The binder, a nanobody, covers a mostly helical face of the anti-sigma F factor antagonist from a Thermoanaerobacterales bacterium. This surface combines nonpolar side chains and exposed backbone with several basic residues along its rim.

Target sequence: MDVVIIKLDHDMIKVNLKGEIDHHASLILREEIDNYIEKHRVKKILFNFKDVSFMDSSGVGMIIGRYKKLQNVGGKIGVVNLAPKIERIFQMSGLFSLISNFNDEKEAIDKL

Starting nanobody: QVQLVESGGGLVQAGGSLRLSCAASGSGFDIIIRGWYRQAPGKQRELVAVINYLGRTEYADSVEGRSTISSDNAKNTVYLQLSSLKPEDTAVYYCNALPARRSDGDSFELYWGQGTQVTVSS

A model of the two together, with the target as the first chain:
């Protein structure tokens, strides 16, 4: 599991995910993202799932935990590039009631 | 562990209404997201409606305008009111819940009920 965090705007980041999001990966993602949020006063996160092949329930928890953290500052979370089997995990967990699914990064930057 | 029990299914005439209930049991958690899903024979399980802890709702296009999801937090129960029922609504209806443990805020696990049959006759 690899992660690359890119600043898109003064309070918005893109998190480029690569590989499998299992329990171990979710713990690493939690730490790296939370440190970045605090250091850079992040309010908006765009998760890029282009290279994600697998995600389990720990990945759902990682996203919800970041959502709740950002709610304290009125922030938002979006996702892009969900493969059909990953999108189904979002659907079956009800995650789209909390976060937005965008067609591409341009839409996410415009609307998030 | 969270247990979910659906009720309120049954046989109903087309054009009729049903209210489905899903009671959650267990302790030490706050429920973040609750949903209703359905599965017709030979099809994949699909979203019907979701309500989150902030009160936001989402509905599948196929039931929008004829369904209402609501929750009673004191009873740990989520409801799905279905009206103007059609034969195409015949399915097993499942509730689910995504609780968070109060002792571990990032510990989330998705739970499903056993399902309740809804049959809509023409």
């Amino acid at each position: 599991m690899d992660v690359v965090i890119i600043k898109l705007d003064h309070d918005m980041i893109k998190v480029n995910l690569k590989g499998e999001i299992d329990h171990h990966a979710s713990l690493i993602l939690r730490e790296e993202i939370d440190n970045y949020i605090e250091k850079h006063r992040v309010k908006k996160i765009l998760f890029n799932f282009k290279d994600v092949s697998f995600m389990d329930s720990s990945g759902v928890g990682m996203i919800i935990g970041r959502y709740k953290k950002l709610q304290n500052v009125g922030g938002k979370i979006g996702v892009v590039n969900l493969a059909p089997k990953i999108e189904r995990i979002f659907q079956m967990s009800g995650l789209f009631s909390l976060i937005s699914n965008f067609n591409d990064e341009k839409e996410a930057i415009d609307k998030l | 562990q969270v247990q979910l029990v659906e009720s309120g299914g049954g046989l109903v005439q087309a054009g009729g209404s049903l209210r489905l209930s899903c009671a959650a049991s267990g302790s030490g958690f706050d429920i973040i997201i609750r949903g209703w899903y359905r599965q017709a024979p030979g099809k994949q399980r699909e979203l019907v409606a979701v309500i989150n802890y902030l009160g936001r709702t989402e509905y599948a296009d196929s039931v929008e305008g004829r369904s209402t999801i609501s929750s009673d937090n004191a009873k740990n129960t989520v409801y799905l009111q279905l009206s103007s029922l059609k034969p195409e609504d015949t399915a097993v209806y499942y509730c689910n819940a995504l609780p968070a443990r109060r002792s571990d805020g990032d510990s989330f696990e998705l739970y499903w009920g056993q399902g309740t049959q809804v049959t809509v006759s023409s």

Residues are numbered sequentially along each chain, without an antibody numbering scheme, and every mutation is in the binder. All structures and effects described here are computed, and none has been confirmed by experiment.

Tyr53Phe/Ala100Ser is expected to leave affinity essentially unchanged. In CDR2, Phe53 rests against target Tyr67 and Leu98 as the tyrosine did, suggesting that the hydroxyl is dispensable here. Ser100 in CDR3 only grazes target Lys68. The starting design remains the current lead.

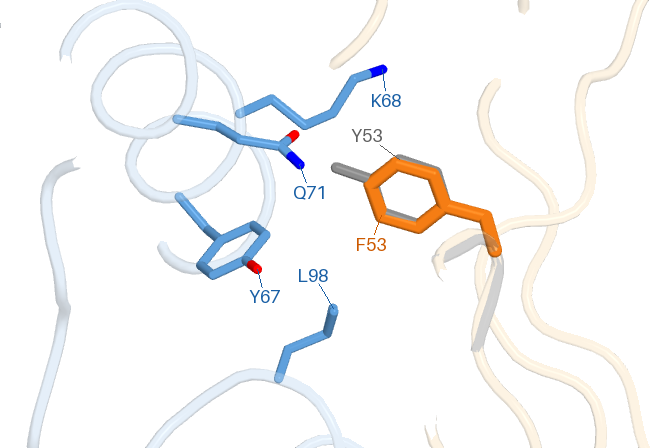
Tyr53Phe near target Tyr67, Lys68, Gln71 and Leu98, with the old side chain in gray, the new one in orange and target residues in blue. Only one of the repeated predictions is pictured each time, with dashes for its possible hydrogen bonds; the description keeps to bonds found in a majority of the models.

Tyr53Ser/Asp106Asn is expected to reduce affinity sharply. Serine loses the ring's contacts with target Tyr67 and Leu98. In CDR3, Asn106 still lies against target Arg30 but, being neutral, cannot keep the aspartate's salt bridges to Arg30 and Arg66. Either loss could account for the drop.

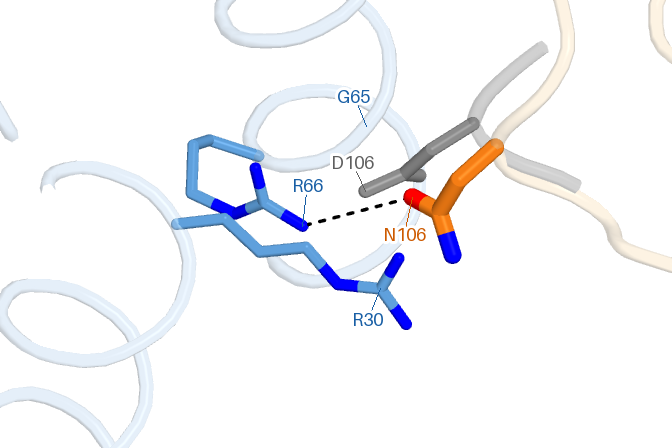
Asp106Asn beside target Arg30, Gly65 and Arg66.

Leu98Phe/Phe108Leu, both in CDR3, is expected to make little difference. Binder Leu98 contacts target Ile64, and the larger phenylalanine also reaches Ser57, Val60, Gly61 and Ser93. Binder Leu108 keeps the earlier contacts with target Gly61 and Ile64. The wider coverage brings no evident benefit, and the current lead stands.

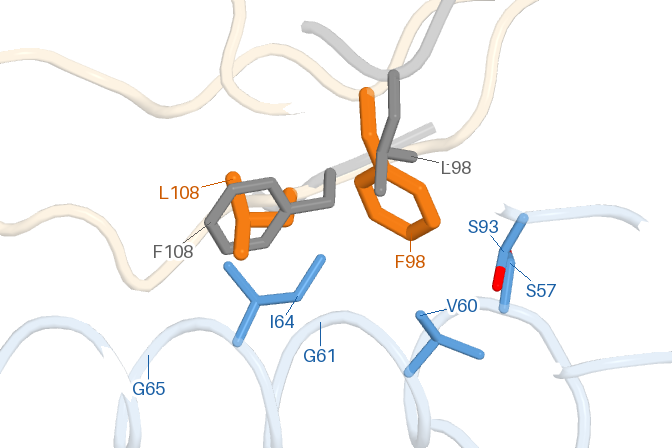
Leu98Phe/Phe108Leu among target Ser57, Val60, Gly61, Ile64, Gly65 and Ser93.

Glu58Ile/Gly105Pro is expected to enhance affinity. Ile58 in CDR2 meets the same target residues as the glutamate, Phe96 and Ser97, but a nonpolar side chain plausibly suits the aromatic ring better than a carboxylate does. Pro105 makes no stable contact in this model, though it may stiffen CDR3. Their contributions cannot be separated, and both are carried forward in the new lead.

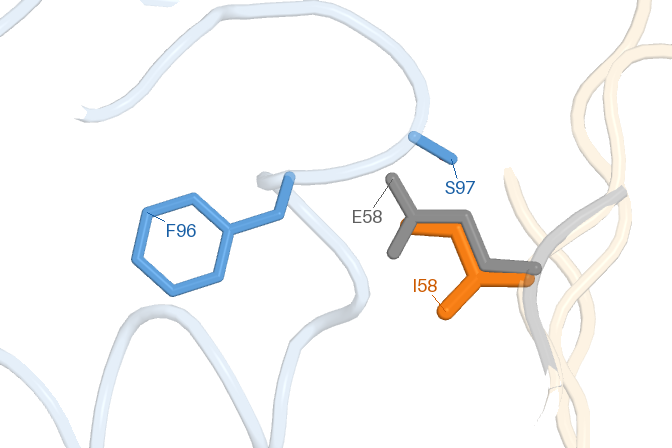
Glu58Ile beside target Phe96 and Ser97.

Asn96Thr/Asp106Ser is expected to hurt. Threonine at the base of CDR3 loses the asparagine's hydrogen bond to the backbone of target Met92. Ser106 offers a hydrogen bond to target Arg30 in place of the salt bridges to Arg30 and Arg66. A new contact between framework Arg45 and target Met92 apparently does not compensate.

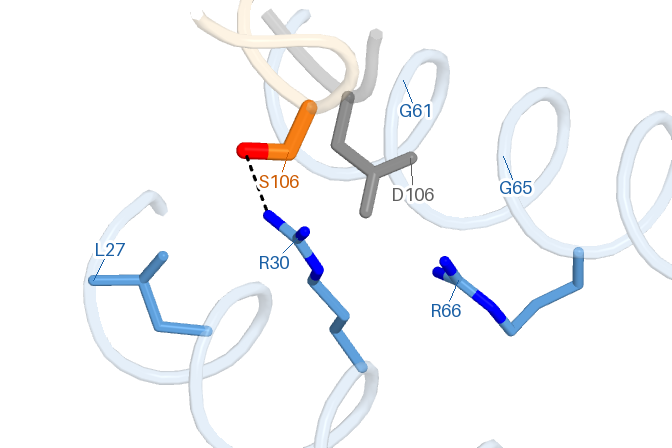
Asp106Ser with target Leu27, Arg30, Gly61, Gly65 and Arg66.

With Val50Thr/Asp106Gln, affinity is expected to fall. Val50 in CDR2 sits against target Gly94, whereas the similarly sized but polar threonine only skims Gly94 and Ser97. Gln106 stays against target Arg30 without forming salt bridges. Framework Tyr37 also loses a hydrogen bond that it makes to the target Gly94 backbone in the current lead.

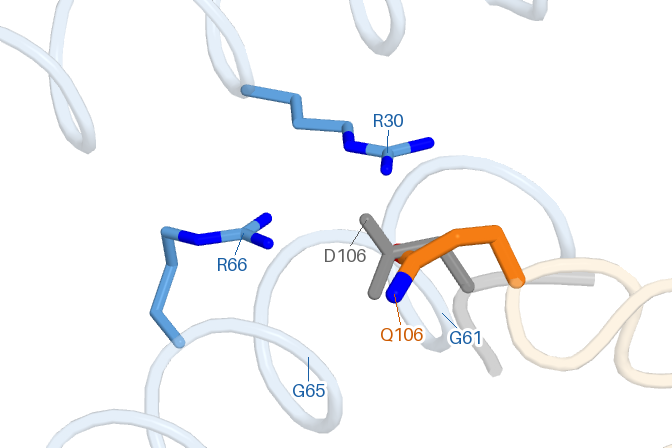
Asp106Gln with target Arg30, Gly61, Gly65 and Arg66.

Ile32Leu/Asn96Asp is expected to hurt badly. The variant cannot be placed reliably on the target, so its contacts are unknown. In the current lead, CDR1 Ile32 only brushes target Ile64, Lys68 and Leu98, while binder Asn96 hydrogen bonds to the target Met92 backbone. Aspartate lacks the amide donor and could put a charge beside a backbone carbonyl, making it the likelier, though unproven, cause.

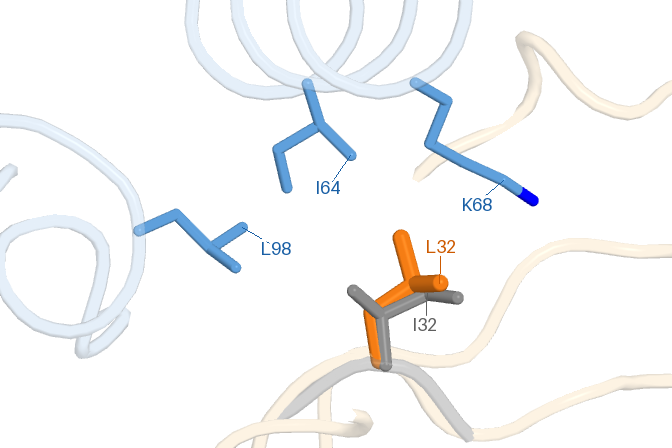
Ile32Leu, laid onto the earlier design's pose, near target Ile64, Lys68 and Leu98.

Ile33Asn/Ile58Val is expected to reduce affinity. Asn33 in CDR1 gains hydrogen bonds to the backbone of target Ser93 and Gly94 but gives up the isoleucine's contact with target Leu98. The shorter Val58 keeps target Ser97 and no longer reaches Phe96, and binder Tyr37 loses its bond to target Gly94. The new polar contacts seem not to repay these losses.

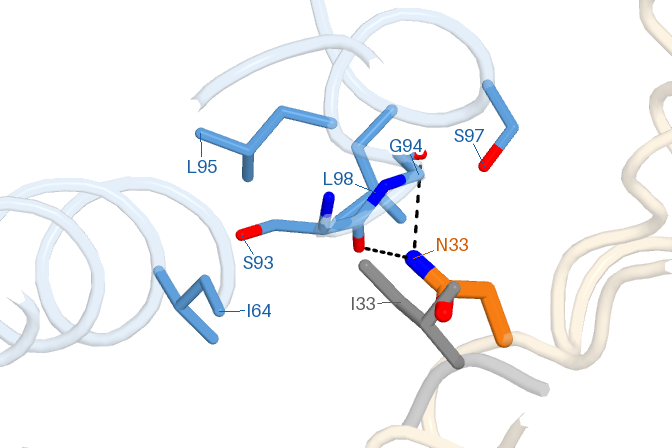
Ile33Asn among target Ile64, Ser93, Gly94, Leu95, Ser97 and Leu98.

For Leu54Ser/Ala100Arg/Asp106Gly, a large reduction in affinity is expected. Ser54 in CDR2 loses the leucine's contact with target Tyr67, and Arg100 finds no steady partner where alanine grazed target Lys68. Gly106 abandons the salt bridges and lies only loosely near target Ile64 and Lys68. The binder also shifts on the target, perhaps because it has lost anchors and become more positive beside a basic rim.

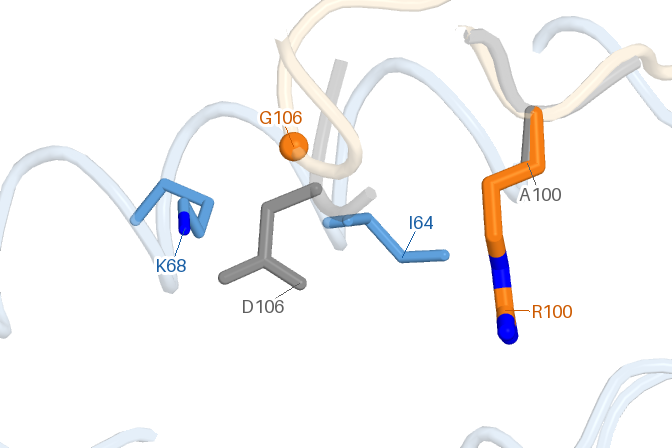
Asp106Gly and Ala100Arg near target Ile64 and Lys68, with the old binder laid onto the new pose.

Ile33Glu/Val50Ala is expected to hurt severely, and no dependable binding mode emerges. In the current lead both residues cover target Gly94, with Ile33 also contacting target Leu98. Glutamate would bring a charge into this nonpolar patch and alanine would leave it less filled, either of which could disrupt the fit.

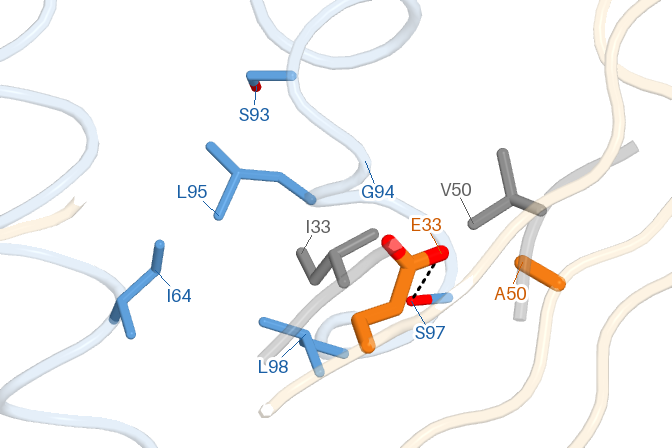
Ile33Glu/Val50Ala with target Ile64, Ser93, Gly94, Leu95, Ser97 and Leu98.

Ser107Asn/Phe108Thr/Glu109Gln is expected to help. CDR3 positions 107 and 109 have no steady target contact before or after, and Thr108 only skims target Ser57, Val60 and Gly61, where phenylalanine lay against Gly61 and Ile64. The gains appear elsewhere: binder Ile33 reaches target Leu95, binder Leu98 reaches target Val60, and binder Tyr53 hydrogen bonds to target Gln71, although binder Tyr37 loses its bond to target Gly94. A smaller residue at 108 may let the binder settle differently, but no mutation is tested alone. All three enter the current lead.

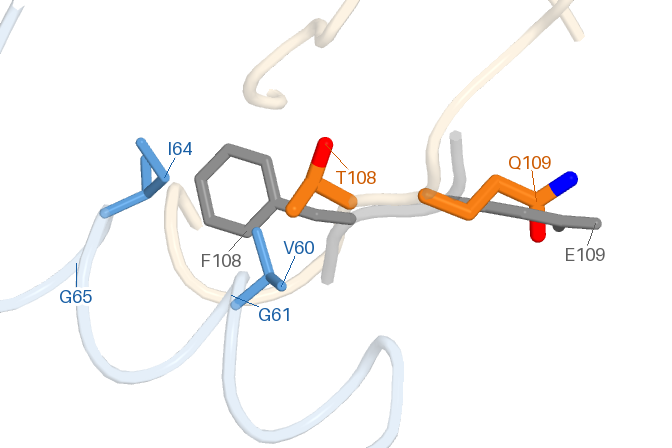
Phe108Thr and Glu109Gln near target Val60, Gly61, Ile64 and Gly65.

Asn52Arg/Leu98Phe is expected to reduce affinity greatly, leaving the binder's position uncertain. In the current lead, CDR2 Asn52 hydrogen bonds to the target Ser97 backbone and fits against target Ser97 and Leu98, a site that may be too tight for arginine. Binder Leu98 contacts target Val60 and Ile64. Phenylalanine was tolerated there earlier, which points toward Arg52, although the neighboring CDR3 residues now differ.

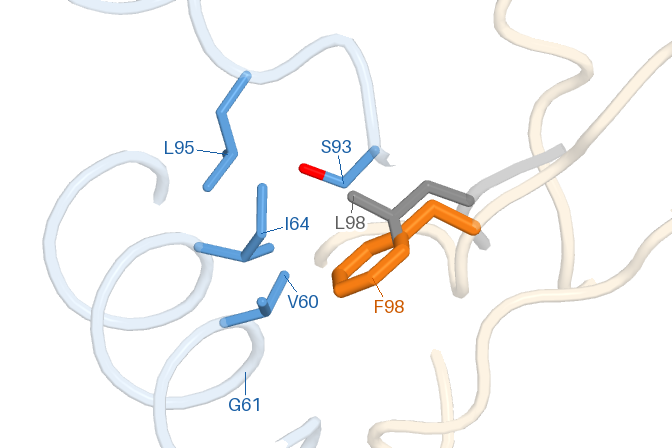
Leu98Phe, laid onto the earlier design's pose, among target Val60, Gly61, Ile64, Ser93 and Leu95.

Arg56Lys/Pro105Ser is expected to be roughly neutral. CDR2 position 56 stays positive and peripheral, with lysine grazing target Phe96 as well as Ser97. Pro105 lies against target Lys68 in the current lead, and serine does the same, so proline appears not to be essential. The bond from binder Tyr53 to target Gln71 disappears without evident cost. Neither mutation is retained.

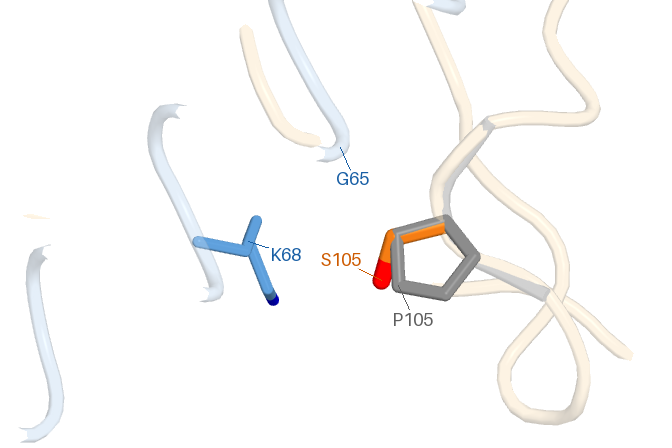
Pro105Ser beside target Gly65 and Lys68.

Tyr53Leu/Asp104Thr/Leu110Tyr is expected to hurt substantially, and the complex cannot be modelled with confidence. The mutations remove the aromatic ring facing target Tyr67, Leu98 and Gln71, eliminate a salt bridge that CDR3 Asp104 makes to target Arg30 in the current lead, and enlarge the CDR3 side chain resting on target Ser93. Any of these could be responsible.

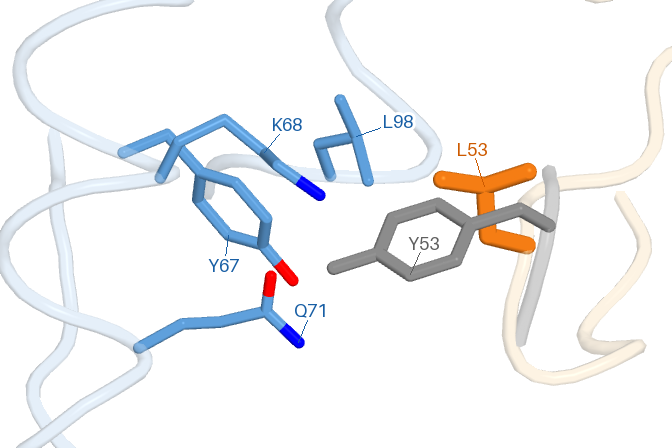
Tyr53Leu, laid onto the earlier design's pose, near target Tyr67, Lys68, Gln71 and Leu98.

With Val50Ser/Thr108Leu, affinity is expected to drop steeply. Ser50 leaves target Gly94 and only brushes Phe96 and Ser97, while Leu108 meets target Ile64. The binder shifts, and its recently gained contacts with target Leu95, Val60 and Gln71 vanish. Leu108 was tolerated in an earlier background, whereas every variant replacing Val50 fares worse, so the loss of valine is the more plausible cause.

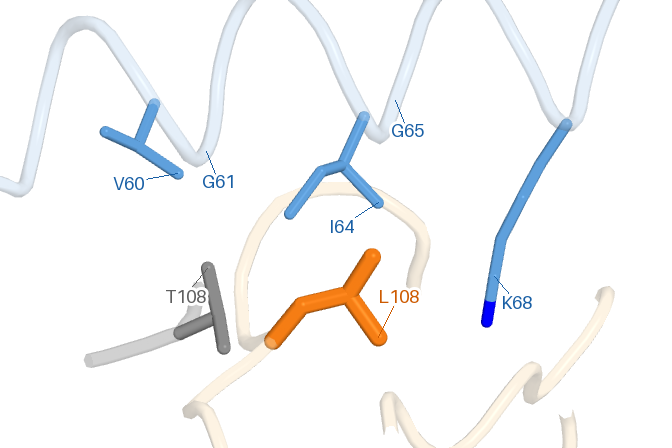
Thr108Leu with target Val60, Gly61, Ile64, Gly65 and Lys68.

Tyr53Phe/Pro99Val is expected to enhance affinity. Phe53 keeps the contacts with target Tyr67 and Leu98 and rests against Gln71 instead of hydrogen bonding to it. CDR3 position 99 has no steady target contact as either residue, but binder Thr108 now lies against target Gly61 and Ile64 and hydrogen bonds to the Gly61 backbone. Since Tyr53Phe was part of a neutral variant earlier, removing the proline may be what lets CDR3 adjust, though this is not isolated. Both mutations are kept.

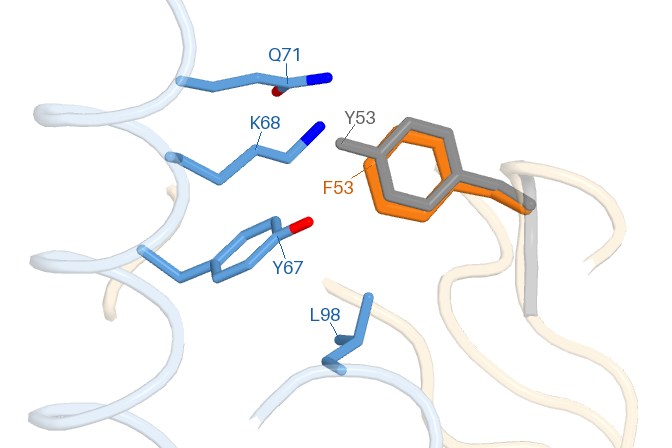
Tyr53Phe beside target Tyr67, Lys68, Gln71 and Leu98.

This variant is the best design overall, with a confidently modelled interface and a much higher expected affinity than the starting nanobody. It carries Tyr53Phe/Glu58Ile/Pro99Val/Gly105Pro/Ser107Asn/Phe108Thr/Glu109Gln.

Final nanobody: QVQLVESGGGLVQAGGSLRLSCAASGSGFDIIIRGWYRQAPGKQRELVAVINFLGRTIYADSVEGRSTISSDNAKNTVYLQLSSLKPEDTAVYYCNALVARRSDPDNTQLYWGQGTQVTVSS

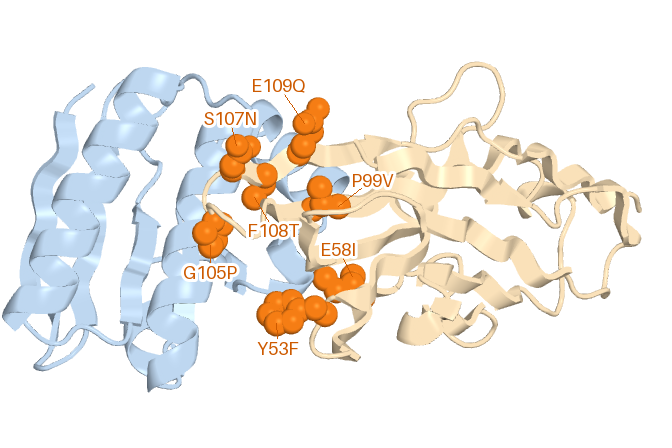
The whole final complex, with the target in pale blue, the binder in pale orange and side chains that differ from the start as orange spheres.

The predictions favor nonpolar cover over the target stretch from Gly94 to Leu98, supplied by binder Ile33, Val50 and Ile58, together with an aromatic ring at binder position 53 against target Tyr67 and Leu98. They also favor neutral hydrogen bonding to exposed target backbone, from binder Asn52 to Ser97, binder Asn96 to Met92, and binder Tyr37 to Gln91 and Met92. At the basic rim, they favor acidic side chains, with binder Asp106 pairing with target Arg30 and Arg66 and binder Asp104 with Arg30. Near target Val60, Gly61 and Ile64, leucine at binder position 98 and a small threonine at 108 suffice, with a non-proline residue at 99 possibly helping the fit.

Because the mutations are tested in combination, the cautions are inferences. The predictions argue against neutralizing binder Asp106, placing polar or charged residues at 33 or 50, removing the ring at 53, or replacing the asparagines at 52 and 96, particularly with charged side chains.